# Nanobody replacements against a Rothia metallo-endopeptidase

The nanobody covers a surface of helices and neighbouring loops on an ImmA/IrrE family metallo-endopeptidase from Rothia, where nonpolar side chains lie among polar and charged ones. All structures and binding effects described here are computed, and none has been measured.

Target: MLFEHTFDLPVPIPPHIEIHPTHLTHAAAYTDGIKCIWIDRTLTRIEARCAITHELMHIARGDTCATSKRERRARRATALALLPRIPHGIKDMPLQTVADEHNVTPAVLTDRILIERGEL

Starting nanobody: QVQLVESGGGSVQAGGSLRLSCAASGSISRFYVVGWFRQAPGKEREGVAALFIPVGITYYANSVKGRFTVSLDNAKNTVYLQMNSLKPEDTALYYCAARLDSESPVFRAYYYDYWGQGTQVTVSA

In silico complex, binder last:
């Protein structure tokens, strides 16, 4: 699918998923948990990559309403999908540089590090 | 409710340094991100620096990278912005802001739920 290639997604987009670029003020993206993803059209390529992946994790589990447990689970799945192995250079480089080199947002890198610590 | 109070603003000559403080009334470790924003007269509010509290990731706008450093003192419940090599273009009202969620765009002000009142920084040529 075009979105998979354009954003270098770590997972395939299931058939019949609809991605709707739109104007969002208070969220980067969200989903109905079934088939639709609304994504803010002003996101950078890296931000969109991470946001689309996150909403796909909700859809994969059928998260039709938000809970803190479902959000935590989606955050964990997203970080592991985008960073299957902890990046090297965590102790030696500015973490902003590590995130950029691995095409993830600082939030995704934060969550991946928390996973290594057993905190997410 | 958590309150954020900025301090440390003032006037300085170009090339000088200032350190801003953002003190939180509650535990600052509850936040996911603490960010610094600034607004110059006649301009839009812009993001300057951010600290991802859980693991200490720092993130900077290109205009301040290498000159500004954000840091945290957990014991004092305070985030600092060290501003070195200041330029007249850095003149602005500086705000501390915080948010609880991990939304991707770092410098989108709408994602920040807690705001300080601001502290003025003035840099003379």
């Amino acid at each position: 699918m075009l979105f998979e290639h354009t954003f270098d997604l770590p997972v395939p987009i299931p058939p019949h998923i609809e991605i709707h670029p739109t104007h969002l003020t208070h969220a980067a993206a969200y989903t109905d948990g079934i088939k639709c993803i609304w994504i803010d059209r002003t996101l950078t390529r890296i931000e969109a990559r991470c946001a689309i992946t996150h909403e796909l994790m909700h859809i994969a589990r059928g998260d039709t309403c938000a809970t803190s447990k479902r959000e935590r689970r989606a955050r964990r799945a997203t970080a592991l999908a985008l960073l299957p192995r902890i990046p090297h250079g965590i102790k030696d480089m500015p973490l902003q540089t590590v995130a950029d080199e691995h095409n993830v947002t600082p939030a995704v890198l934060t969550d991946r590090i928390l996973i290594e610590r057993g905190e997410l | 409710q958590v309150q954020l109070v900025e301090s440390g603003g003032g006037s300085v000559q170009a090339g000088g340094s200032l350190r801003l403080s953002c003190a939180a009334s509650g535990s600052i470790s509850r936040f996911y991100v603490v960010g610094w924003f600034r607004q110059a007269p006649g301009k839009e509010r812009e993001g300057v620096a951010a600290l991802f509290i859980p693991v200490g990731i720092t993130y900077y706008a290109n205009s301040v990278k290498g000159r500004f450093t954000v840091s945290l003192d957990n014991a004092k419940n305070t985030v600092y912005l060290q501003m070195n090599s200041l330029k007249p273009e850095d003149t602005a009202l500086y705000y501390c802001a915080a948010r609880l969620d991990s939304e991707s765009p770092v410098f989108r002000a709408y994602y920040y739920d807690y705001w300080g009142q601001g502290t003025q920084v003035t840099v003379s040529a």

Numbering runs sequentially along each chain, without an antibody scheme. Every replacement is in the nanobody, and each mutant is made from and compared with the running best, initially the starting design.

## Y to L at position 32, F to M at 52, Y to R at 110

What happens when aromatics change in all three binding loops? Y32 (CDR1) hydrogen-bonds to the target's A107 backbone and D111, F52 (CDR2) lies against target P106 and A107, and Y110 (CDR3) meets target T25.

Predicted binding is greatly reduced. The mutant has no reliable placement on the target, and the replacements' effects cannot be separated.

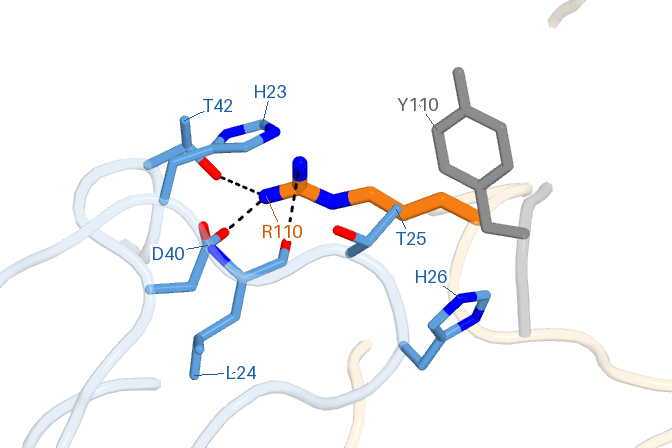
Y to R at position 110 near target T25, H26 and D40, with the old side chain gray, the new one orange and target residues blue. Each close-up shows one of several predicted models, with close polar atoms joined by dashes; the description keeps to bonds found in a majority of the models.

## F to Y at position 52, I to F at 57, E to S at 103

How do two CDR2 replacements combine with one in CDR3? F52 touches target P106 and A107, I57 meets target L95, P106, L109 and T110, and E103 hydrogen-bonds to the target's A28 backbone.

The modelled interface improves, making this the running best. Y52 keeps the same partners, F57 trades T110 for Q96 and A99, and S103 only grazes A28. The larger ring may fill this mostly nonpolar patch better, though its contribution is not isolated.

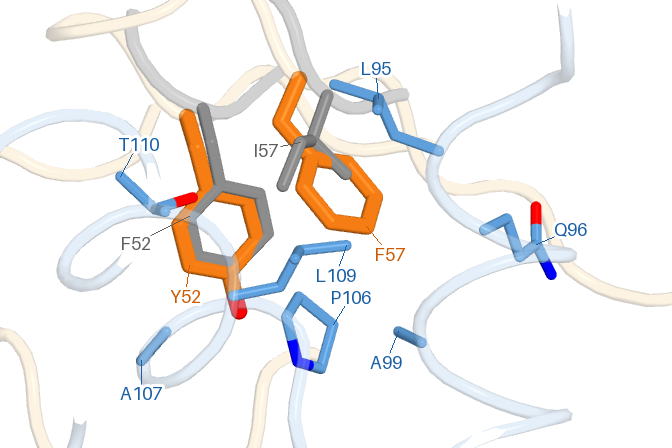
I to F at position 57 and F to Y at 52, near target L95, P106 and A107.

## F to K at position 57, Y to K at 59, Y to M at 111

Can flexible chains stand in for rings? F57 covers the target's L95 patch, Y59 touches target Q96 and P106, and Y111 in CDR3 rests on the target's H26–A27 loop.

The predicted loss is large, and no dependable binding arrangement emerges. Placing charges against nonpolar surface may be costly, but no single replacement can be blamed.

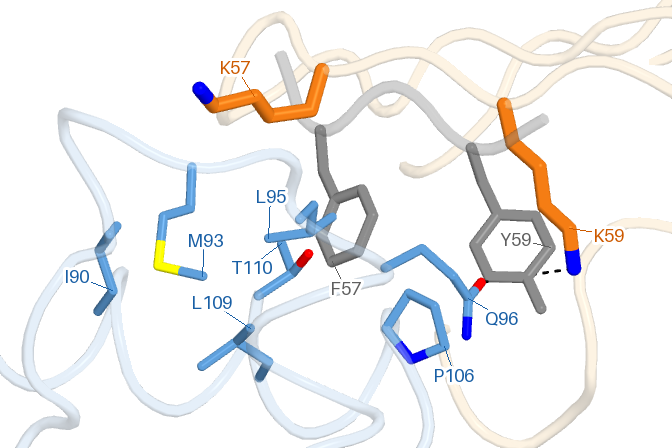
F to K at position 57 and Y to K at 59, near target L95, Q96 and P106.

## V to Y at position 55, F to L at 57, Y to F at 110

What does redistributing side-chain bulk do? V55 sits against target T110, I113, L114 and R117, F57 covers the L95 patch, and Y110 now hydrogen-bonds to target D40 besides touching T25.

This is a much poorer predicted binder, with an uncertain position on the target. Crowding at 55, reduced coverage at 57 or the missing hydroxyl at 110 could each contribute.

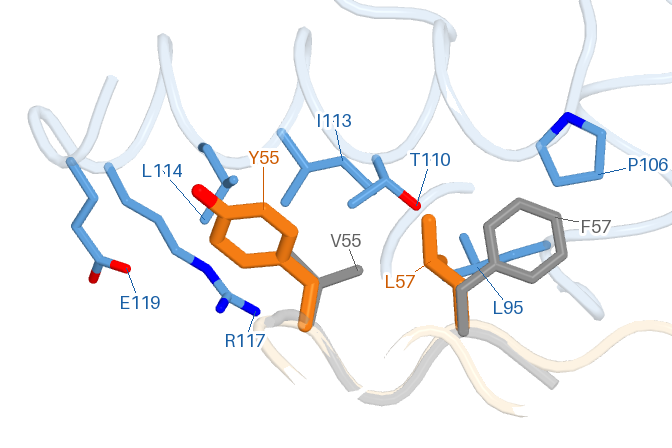
V to Y at position 55 and F to L at 57, laid onto the earlier design's pose near target L95, I113 and L114.

## Y to F at position 52

Does the hydroxyl of Y52, which lies against target P106 and A107, matter?

Predicted binding is essentially unchanged, and the running best keeps Y52. F52 touches the same residues, suggesting that the ring does the work and that the earlier gain came from position 57, 103 or both.

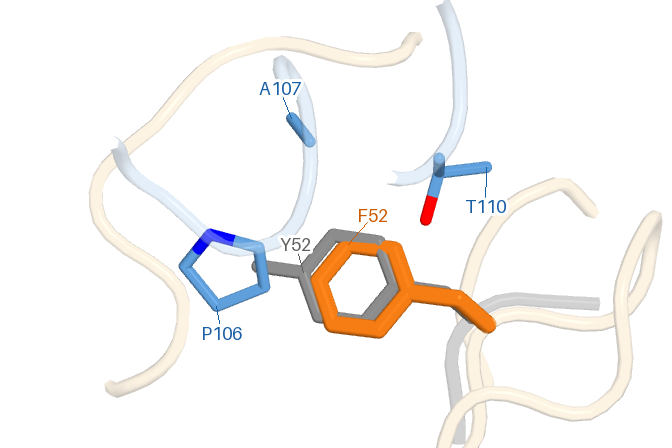
Y to F at position 52, near target P106, A107 and T110.

## S to E at position 102

What does a negative charge do at S102, a CDR3 residue touching target R75?

Predicted binding stays about level, so S102 remains. E102 forms a salt bridge with R75 but also approaches the target's E71, and attraction and repulsion may cancel.

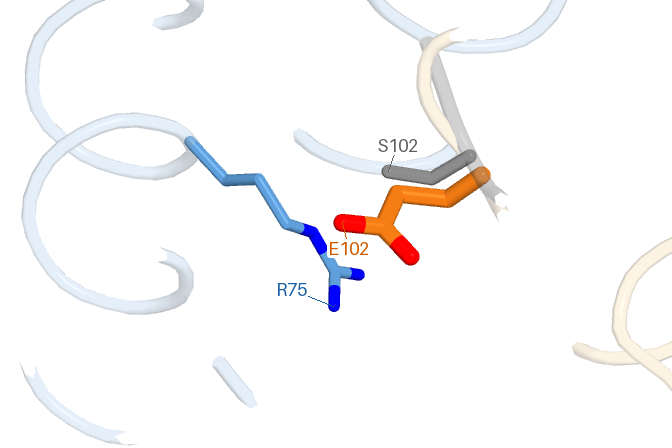
S to E at position 102, beside target R75.

## G to D at position 56

Can G56, a CDR2 residue without lasting target contact, influence the interface?

The mutant is a better predicted binder and becomes the running best. D56 has no stable target partner either, but the backbone of nanobody P54 gains a hydrogen bond to target R117. Aspartate, less flexible than glycine, may help indirectly by settling the loop.

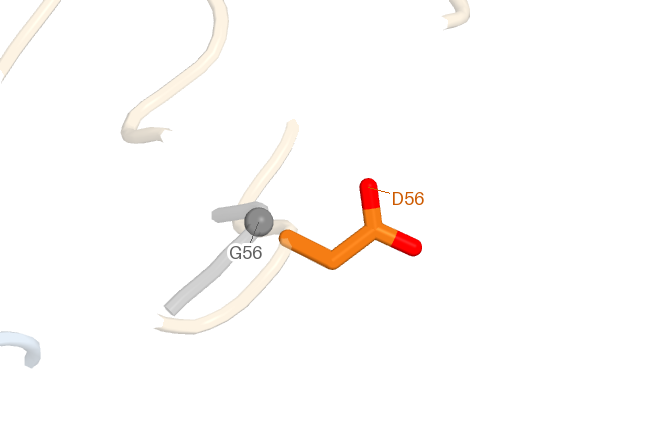
G to D at position 56, with no target residue close enough to be drawn.

## Y to D at position 32, Y to F at 52, Y to D at 111

How does the interface respond to exchanging these tyrosines? Y32 bonds to target A107 and D111, Y52 touches target P106 and A107, and Y111 hydrogen-bonds to the target's backbone at A27 and A28.

The modelled interface deteriorates sharply, leaving no trustworthy pose. F52 was tolerated alone, so one or both aspartates are the likelier cause; D32 might be repelled by target D111.

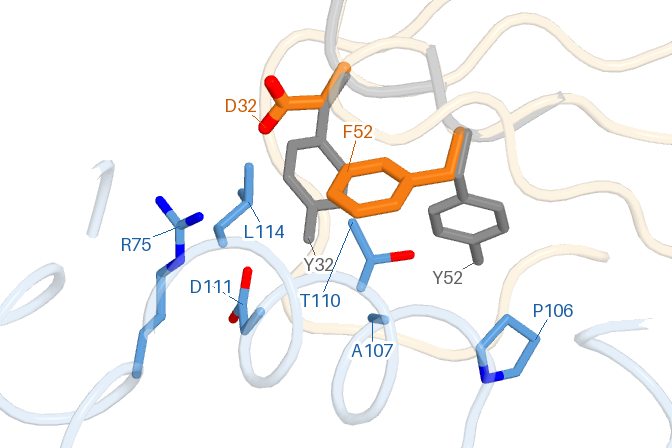
Y to D at position 32 and Y to F at 52, laid onto the earlier design's pose near target P106, A107 and D111.

## R to N at position 108

Will a shorter, neutral side chain serve here? R108 in CDR3 forms a salt bridge with target E47 and a hydrogen bond to the target's T42 backbone.

A large predicted loss follows. N108 holds no lasting target contact, probably lacking both the reach and the charge for this acidic patch.

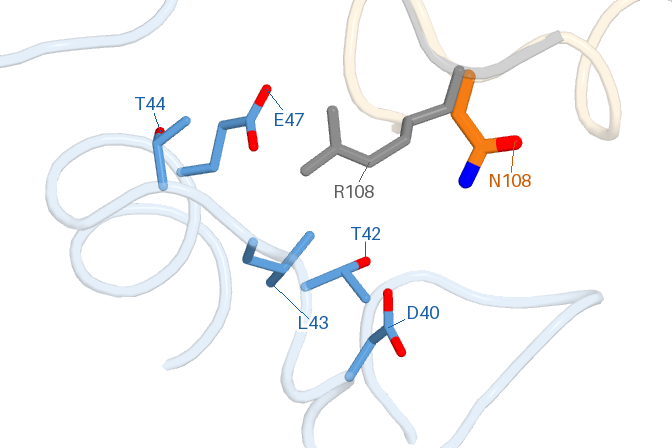
R to N at position 108, near target D40, T42 and E47.

## Y to W at position 52, S to W at 102, Y to T at 110

What comes of enlarging two side chains and shrinking another? Y52 meets target P106 and A107, S102 hydrogen-bonds to target R75, and Y110 touches target T25.

Predicted binding falls steeply. W52 retains only P106, W102 reaches target H54, R75 and A107, and T110 bonds to the T25 backbone. Nanobody Y32 loses its bond to A107, so the bulky rings may disturb the fit despite the new contacts.

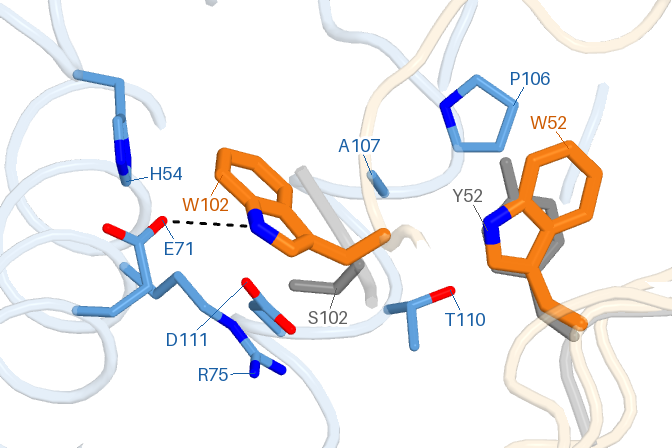
S to W at position 102 and Y to W at 52, near target H54, R75, P106 and A107.

## F to V at position 57

How does a small branched residue compare with F57, which spans target L95, Q96, P106 and L109?

It gives a far poorer predicted binder with no convincing placement. Valine is nonpolar too, but probably too short to cover the patch.

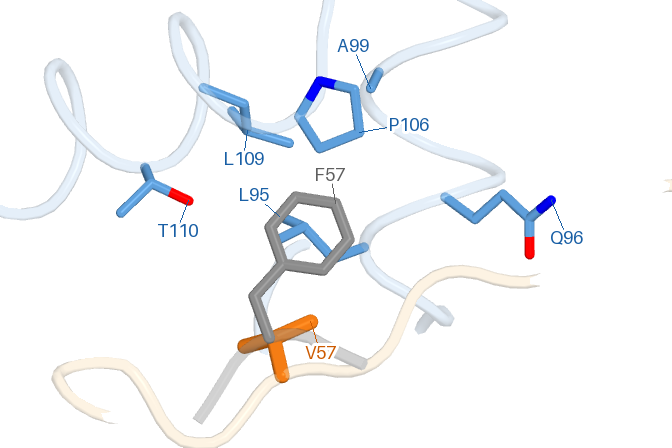
F to V at position 57, near target L95, P106 and L109.

## Y to L at position 32

What does this replacement do alone? Y32 rests on target T110 and hydrogen-bonds to A107 and D111.

Predicted binding is strongly reduced, and the pose becomes unreliable. Leucine cannot form those bonds and may sit poorly beside the charged D111.

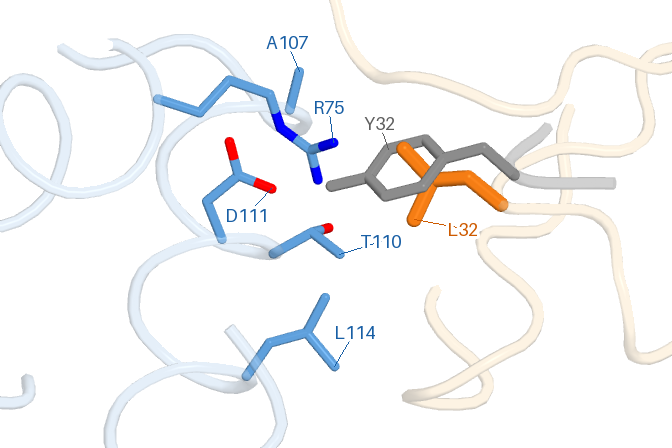
Y to L at position 32, near target A107, T110 and D111.

## Y to N at position 32

How does a small polar residue fare in place of Y32, with its contacts to target A107, T110 and D111?

Predicted binding is about the same, and Y32 stays. N32 has no persistent target contact, while nanobody P54 and S102 lose touch with target L114 and R75 respectively. Lost hydrogen bonds alone therefore cannot explain leucine's result. Polarity may matter, but the contacts leave this unresolved.

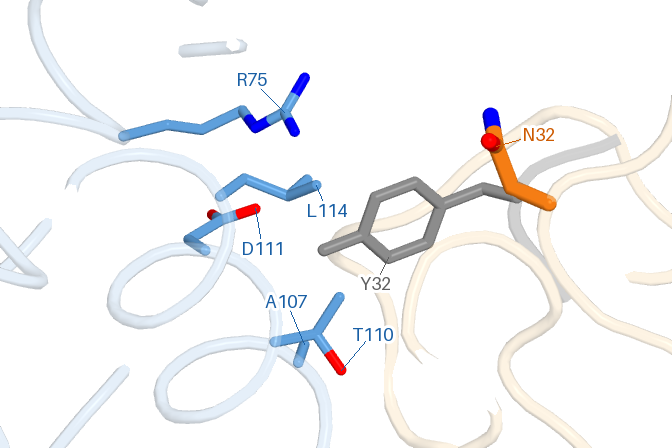
Y to N at position 32, near target A107, T110 and D111.

## Y to L at position 52

Can an aliphatic side chain take over from Y52 against target P106 and A107?

The modelled interface deteriorates greatly, without a credible pose. Since F and Y perform alike, a flat ring against the proline seems to be what counts.

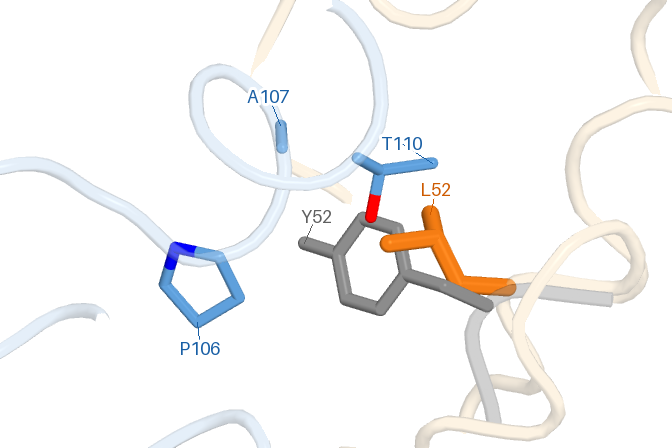
Y to L at position 52, near target P106, A107 and T110.

## S to G at position 102

What follows from removing the side chain of S102, which hydrogen-bonds to target R75?

There is a predicted gain, and this becomes the running best. G102 hardly meets R75, but nanobody D101 now forms a salt bridge with it and S103 rests against it. Nanobody Y110 gains target A27, while V55 loses R117 and Y111 loses H26 and its bond to A27. Glycine may let CDR3 settle into a more favorable shape.

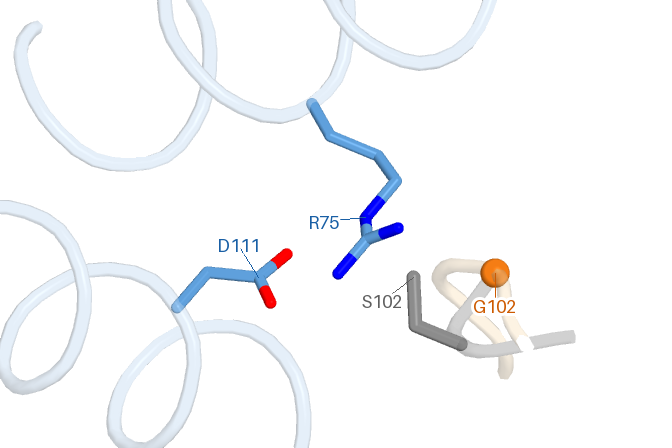
S to G at position 102, near target R75 and D111.

## The resulting design

The overall best carries Y52, D56, F57, G102 and S103. It is a far better predicted binder than the start, with a confidently modelled interface.

Final nanobody: QVQLVESGGGSVQAGGSLRLSCAASGSISRFYVVGWFRQAPGKEREGVAALYIPVDFTYYANSVKGRFTVSLDNAKNTVYLQMNSLKPEDTALYYCAARLDGSSPVFRAYYYDYWGQGTQVTVSA

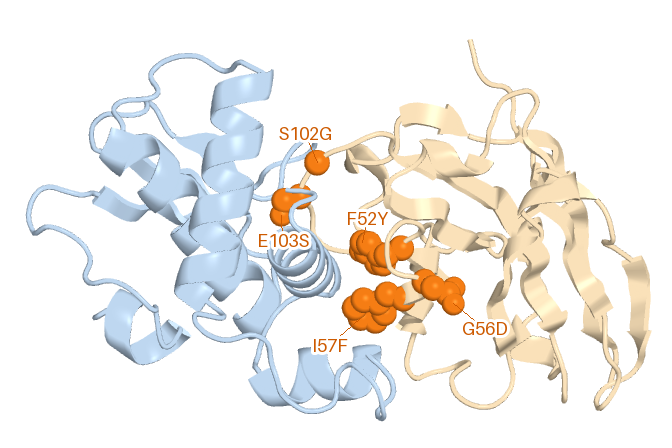
The whole final complex, with the target pale blue, the nanobody pale orange and side chains that differ from the start as orange spheres.

## What this target wants

The predictions favor aromatic coverage around the target's P106: F or Y at nanobody position 52, and F at 57 reaching toward L95. They also favor R108, long and positive, facing target D40 and E47. Position 32 accepts Y or N. D56 and G102 appear to help through loop shape, the latter letting D101 pair with target R75. V55, Y59, Y110 and Y111 also form part of the interface, but were changed only in combinations, so their individual needs remain uncertain.

The predictions argue against L at 32 or 52, V at 57 and N at 108, and show no benefit from E at 102, where target E71 lies close to R75.